The target is a protein tyrosine phosphatase from Mycobacteroides abscessus, with this sequence: MSAEVNADYEIYSIVFVCQGNICRSPMALAAFRRFAIQYVWSDNVAADSAGTSRWHVGQEMDPRARKELQRRGYIVAPHLARRVSEADRNAMLMIALDVTTADRLRSRGFSPERIHLMSTYDSTPKNSPSIDDPYPGTQADFARVMGLFTDEGVEVVGASLPG

The starting design was an 81-residue minibinder: LEELKRELQQANRGFQQAFIVLDDQYDFVDGLDKAAKKTASHLVKKYKKQKKEIDKGYERVDKNRKKVIKEYHAKIAAAAQ

Structure prediction before any mutation:
Amino acid sequence: MSAEVNADYEIYSIVFVCQGNICRSPMALAAFRRFAIQYVWSDNVAADSAGTSRWHVGQEMDPRARKELQRRGYIVAPHLARRVSEADRNAMLMIALDVTTADRLRSRGFSPERIHLMSTYDSTPKNSPSIDDPYPGTQADFARVMGLFTDEGVEVVGASLPG
Amino acid sequence: LEELKRELQQANRGFQQAFIVLDDQYDFVDGLDKAAKKTASHLVKKYKKQKKEIDKGYERVDKNRKKVIKEYHAKIAAAAQ
Repeated sequence: MSAEVNADYEIYSIVFVCQGNICRSPMALAAFRRFAIQYVWSDNVAADSAGTSRWHVGQEMDPRARKELQRRGYIVAPHLARRVSEADRNAMLMIALDVTTADRLRSRGFSPERIHLMSTYDSTPKNSPSIDDPYPGTQADFARVMGLFTDEGVEVVGASLPG
Repeated sequence: LEELKRELQQANRGFQQAFIVLDDQYDFVDGLDKAAKKTASHLVKKYKKQKKEIDKGYERVDKNRKKVIKEYHAKIAAAAQ
């Protein structure tokens, strides 16, 4: 390892956002991080997740989300739900997982040009504006949502980062 | 069966909207609380109490959400028989 492994590279920061930051956004983040390991060899990307509501702040990832990540062989990093904050205004990209979340970010004064729906990166675009909250569902719903992130979403987000 | 799943998702969206309302109420009161801390201790107590009442709202919404989810899971399980 050379002494300049991280010298002066610009950090491109991404935040995946849902309402509670216990289900969808942590799963999307995990999917992105796995894919971005391949991309990080060619650029500097920092990724995180957050929520728009204060209710779940300080709570761990939903056990069903953690179980789904484990089943698929993801590294499950420690996670405590957090609410978007002033520090997130410096993020290069905020990926909202549903339309309501995107609207909430705008109403809180986050820059519209940096807010994008996850569905915007879908290879089969249009008419897929939101990823349904799996919270009321079962493990099968978590598996379905996770599949959306691995099949359609986060790989395209990584490839679409500006150079 | 699929109709029940759609109803449950719609109910969950209702609870998500309730959390949004509580978030807005909390943010408004929190802003007033922070401003008041500079000038008057009795206003600080007042706003702290109001924030606690909003937290009770969160607890009620979350409790009812869990109850509704449990009820629908039972209905969905029965319909799948």

The site lay mostly on target loops, one carrying S53, R54 and W55 and another running through D132, D133, Y135 and P136, along with Q19 and the arginines R83, R104 and R108. All structures and binding effects described here were predicted by computation, and none was measured.

Two binder helices covered this surface. On helix 1, Q9, N12 and Q16 hydrogen bonded to target D133, while the acidic D23, D24 and D27 faced target S53 and the arginines. On helix 2, Y58, E59 and D62 gathered around target W55, and R65, I69 and H73 followed target Y135 and P136.

## Trial 1: Y58F

With Y58F, on binder helix 2, predicted affinity increased. The tyrosine had rested against target R54 and W55, and phenylalanine did the same, since an aromatic ring needs no hydroxyl to lie against arginine or tryptophan. The new contacts appeared on helix 1: binder F19 reached target Q19, binder D23 formed a salt bridge with target R83, and binder Y26 hydrogen bonded to target R54. A small adjustment in fit may have helped, but the contacts at position 58 did not explain the gain. Y58F was carried forward.

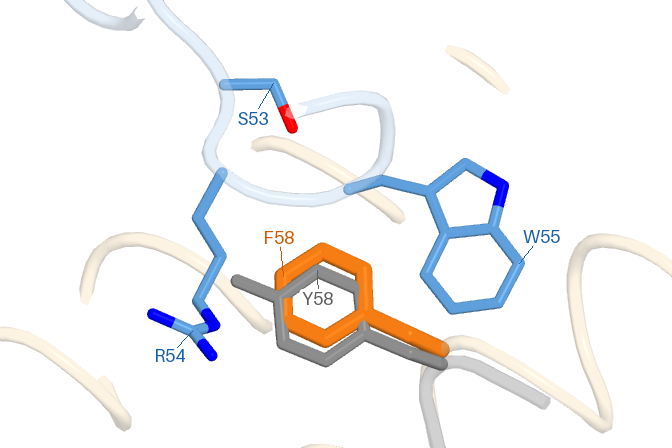
Y58F beside target S53, R54 and W55, with the old side chain in gray, the new one in orange and target residues in blue. The close-ups each come from a single predicted structure, whose polar contacts are dashed; the text goes by what most predictions agree on, which may be fewer bonds.

## Trial 2: D23Q

D23Q, on helix 1, made the design far less likely to bind, by the model. The aspartate had nestled against target S53, hydrogen bonded to that serine and to the backbone of R54, and paired with R83. With glutamine, the binder could not be placed on the target with confidence. Glutamine is longer and uncharged, so it probably could not reproduce this compact polar network. The mutation was discarded.

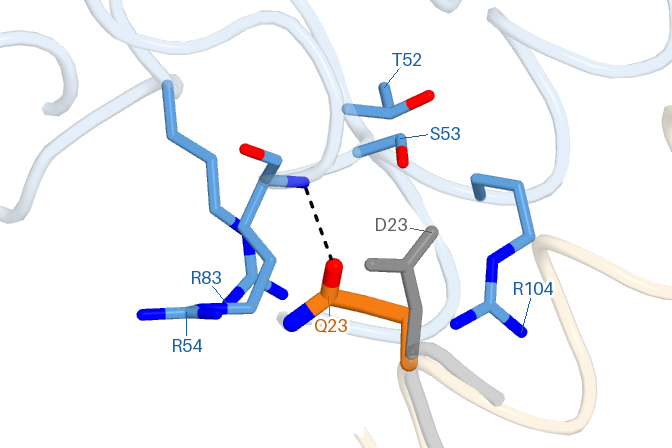
D23Q with target T52, S53, R54, R83 and R104.

## Trial 3: D62E

Predicted affinity was higher with D62E, on helix 2. Aspartate had touched and hydrogen bonded to target W55. Glutamate preserved those interactions and made the same kinds with target Y135. Its extra methylene apparently let the carboxylate span two target loops, accepting hydrogen bonds from the tryptophan NH and the tyrosine hydroxyl. D62E joined Y58F in the best design so far.

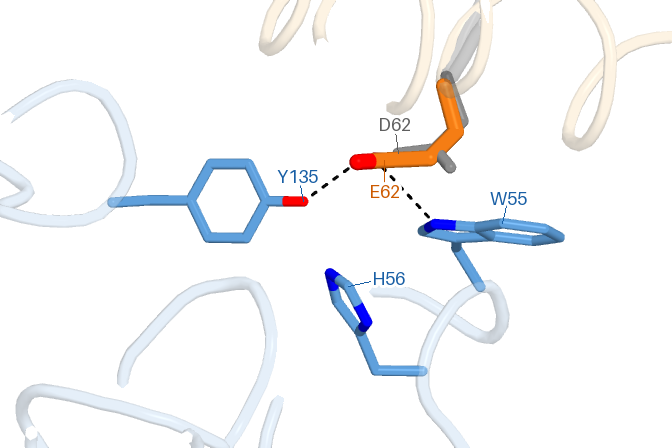
D62E with target W55, H56 and Y135.

## Trial 4: D23T

D23T was predicted to be strongly deleterious. Binder D23 had been hydrogen bonding to target S53 and the R54 backbone, and its replacement again left no reliable model of the complex. Threonine is small and polar, but it branches close to the backbone and carries no charge. Its failure suggested that polarity alone was insufficient and that the site favored the shape and charge of aspartate, which was retained.

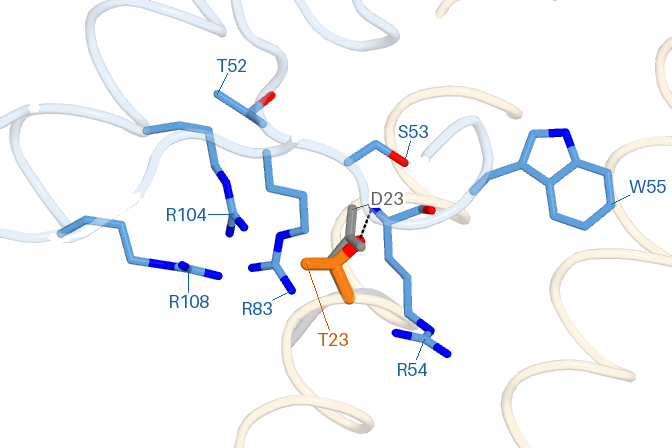
D23T with target T52, S53, R54, W55, R83, R104 and R108.

## Trial 5: Y26W

The design ranked higher with Y26W, on helix 1. Tyrosine had both leaned on target R54 and hydrogen bonded to it, whereas tryptophan made only the packing contact. A broad, electron-rich indole is a good partner for the flat, positive end of arginine, and better packing may have outweighed the lost hydrogen bond. Y26W was kept.

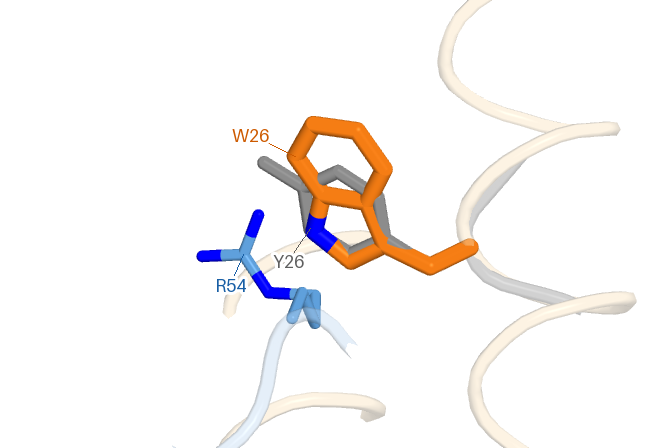
Y26W next to target R54.

## Trial 6: S41P/K48E

Predicted affinity rose with S41P/K48E, both on helix 2. Neither position made a lasting contact with the target before or after. The only interface change was that binder E62 no longer packed against target Y135, although their hydrogen bond remained, so the contacts did not account for the improvement. Proline restricts the backbone and replacing lysine with glutamate makes the binder more negative, but the two effects could not be separated. Both mutations entered the best design so far.

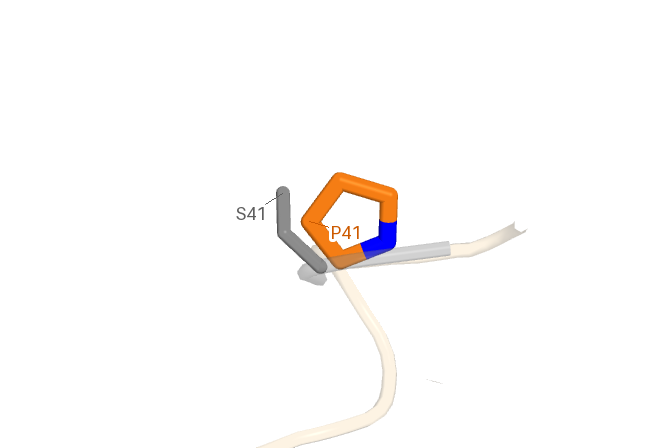
S41P, with no target residue near enough to be drawn.

## Trial 7: D23T/R65Y

D23T/R65Y sharply decreased predicted affinity. Binder T23 touched target R54 and still hydrogen bonded to its backbone, but lost the aspartate's contacts with S53 and R83. On helix 2, binder R65 had lain against target Y135, and the new tyrosine touched both Y135 and W55. Elsewhere, binder E62 lost its hydrogen bonds to those same rings, and binder Q16 lost its bond to target D133.

New contacts from binder I20 to target S53 and from binder D24 to target R108 evidently did not compensate. Because D23T had been very damaging alone, it was the likelier cause, and the effect of R65Y remained unknown. Neither was kept.

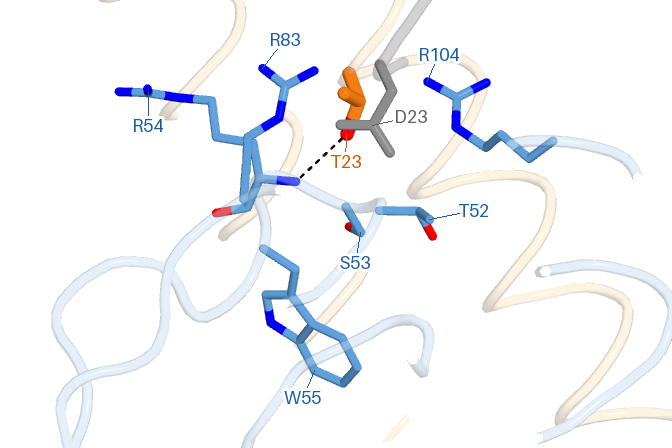
D23T with target T52, S53, R54, W55, R83 and R104.

## Trial 8: Q9R/F58Y

Q9R/F58Y was predicted to be neutral. On helix 1, Q9 had touched target D132 and hydrogen bonded to the backbone of D133, and arginine exchanged these contacts for a salt bridge with D132. The restored binder Y58 sat against target R54 and W55 as phenylalanine had, while the salt bridge from binder D23 to target R83 disappeared. This pair alone could not show whether the mutations were each harmless or offset one another. The best design so far was unchanged.

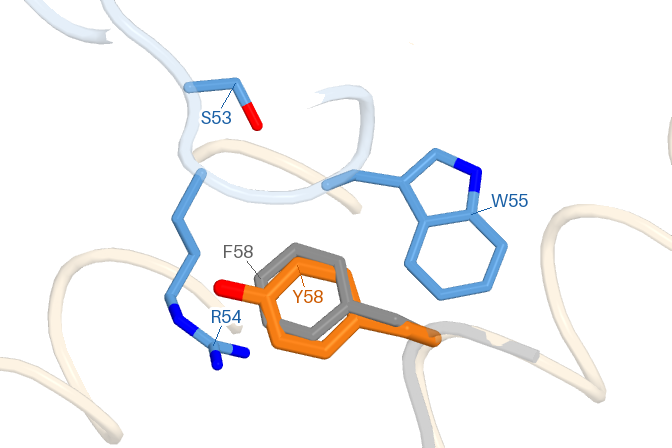
F58Y with target S53, R54 and W55.

## Trial 9: D23Q

Tried on the updated design, D23Q ranked far lower. The aspartate's links to target S53, R54 and R83 were gone, and the binder settled in a different position, where Q23 hydrogen bonded to the backbone of target G73 and touched target I75. These contacts belonged to another arrangement altogether and did not repair the original interface. The result supported the inference that D23 anchored the binder, and aspartate stayed.

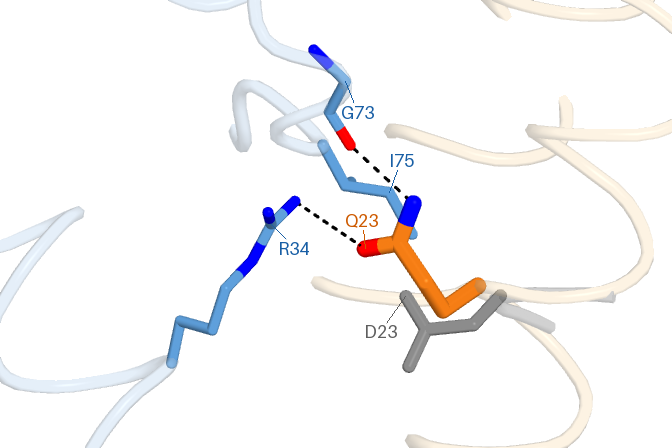
D23Q with target R34, G73 and I75, the old binder superimposed on the new placement.

## Trial 10: F58Y

F58Y on its own left predicted affinity about the same. Either ring lay against target R54 and W55, and tyrosine again coincided with loss of the salt bridge between binder D23 and target R83. That bridge therefore seemed dispensable, and the comparison implied that Q9R had also been roughly neutral. The advantage of phenylalanine in the first trial did not reappear, so it may have depended on the surrounding sequence. F58 was retained.

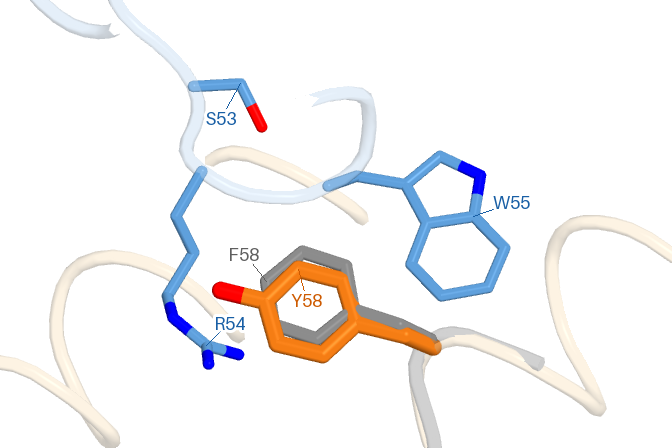
F58Y beside target S53, R54 and W55.

## Trial 11: L8N

L8N, near the start of helix 1, made the design neither more nor less likely to bind, by the model. Leucine had made a nonpolar contact with target P136, and asparagine hydrogen bonded to that residue's backbone instead. Binder H73 gained a hydrogen bond to the backbone of target G137. Binder K5 formed a salt bridge with target D141 but also approached the like-charged target R144. The gains and costs seemed to balance, and L8N was not adopted.

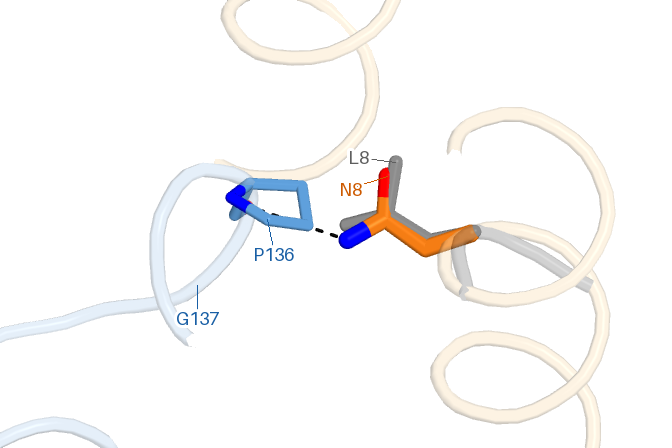
L8N with target P136 and G137.

## Trial 12: L8F

With L8F, predicted affinity was lower. Leucine's contact with target P136 was lost, and phenylalanine found no consistent partner on the target, although binder H73 again bonded to the target G137 backbone. Aromatic rings often stack well on proline, but this one may have been too large or rigid to take leucine's place. The mutation was dropped.

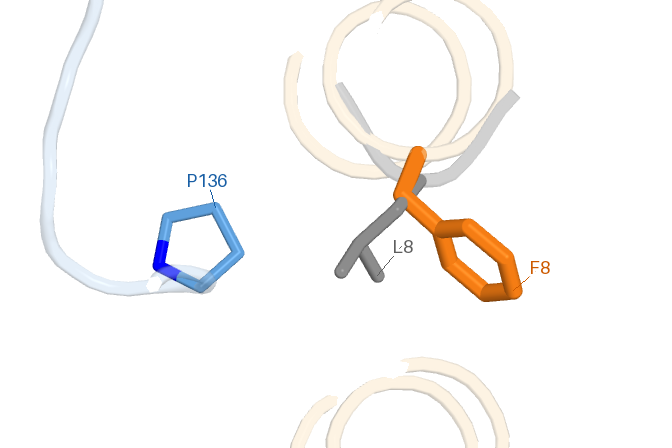
L8F near target P136.

## Trial 13: L8I

L8I had no appreciable effect on predicted affinity. Isoleucine rested on target P136 just as leucine had. Taken together, the variants at binder position 8 suggested that a modest side chain able to reach this proline sufficed, whether its contact was polar or nonpolar. Leucine remained in the best design so far.

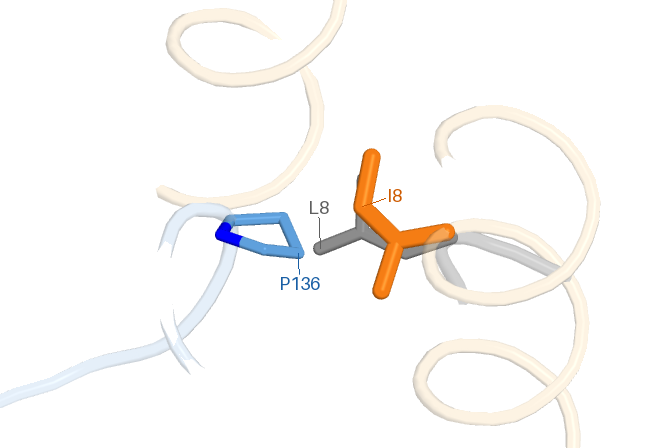
L8I next to target P136.

## Trial 14: N12H/F58I

N12H/F58I was predicted to be deleterious. On helix 1, histidine kept the asparagine's hydrogen bond to target D133 and its contact with P136, and also pressed against D133 and Y135. Binder I58 still touched target W55 but, unlike phenylalanine, missed R54. Binder D23 switched its salt bridge from target R83 to R54, and binder Q16 gained a hydrogen bond to target Q19.

Losing the aromatic face against target R54 was one plausible cause, and crowding by histidine was another. Neither mutation was tested alone, and neither was carried forward.

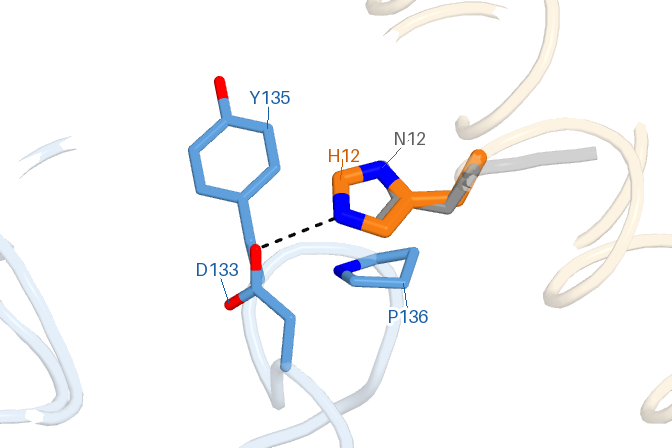
N12H with target D133, Y135 and P136.

## Trial 15: Q9M/E59P

The design ranked about the same with Q9M/E59P. Binder M9 stayed against target D132 and reached P136, giving up glutamine's hydrogen bond to the D133 backbone. On helix 2, proline touched target W55 as glutamate had, and binder E62 resumed packing against target Y135. The contact at position 59 apparently did not need a charge, though opposing effects could have been hidden in the pair. These mutations were not kept.

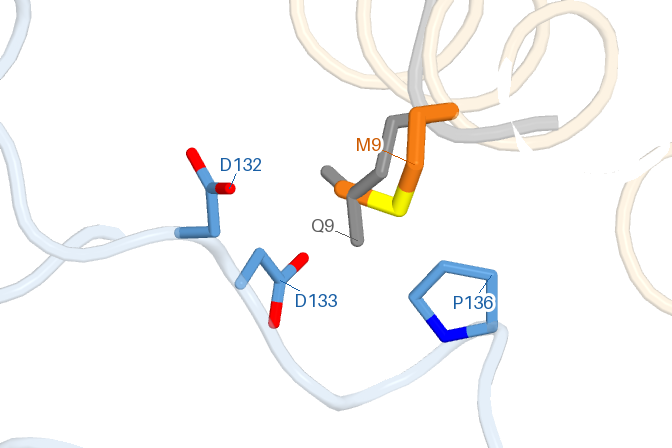
Q9M with target D132, D133 and P136.

## The final design and the target's preferences

The best design overall came from trial 6 and carried Y26W/S41P/K48E/Y58F/D62E. It ranked far higher than the starting design, and its interface was modelled with confidence.

Its sequence was: LEELKRELQQANRGFQQAFIVLDDQWDFVDGLDKAAKKTAPHLVKKYEKQKKEIDKGFERVEKNRKKVIKEYHAKIAAAAQ

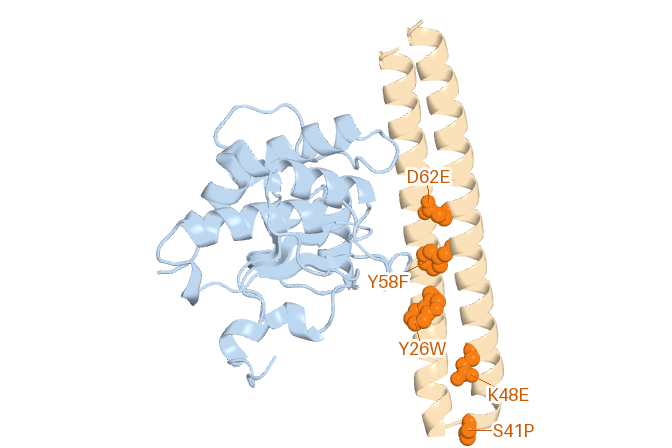
The whole final complex, with the target in pale blue, the binder in pale orange and the side chains that differ from the start as orange spheres.

Above all, the predictions favored aspartate at binder position 23, hydrogen bonded to target S53 and the R54 backbone. They also favored tryptophan at binder position 26 against target R54, and glutamate at 62 to span target W55 and Y135. Phenylalanine or tyrosine at 58 covered target R54 and W55. P41 and E48 helped as a pair, for reasons the contacts did not reveal.

Binder D24, D27 and D55 paired with target arginines, Q16 and F19 met target Q19, and I69 and H73 lay along target P136, but these positions were never varied. Binder positions 8, 9 and 59 appeared more tolerant. The changes to avoid, by these predictions, were phenylalanine at 8, the combination N12H/F58I and, most of all, glutamine or threonine in place of D23.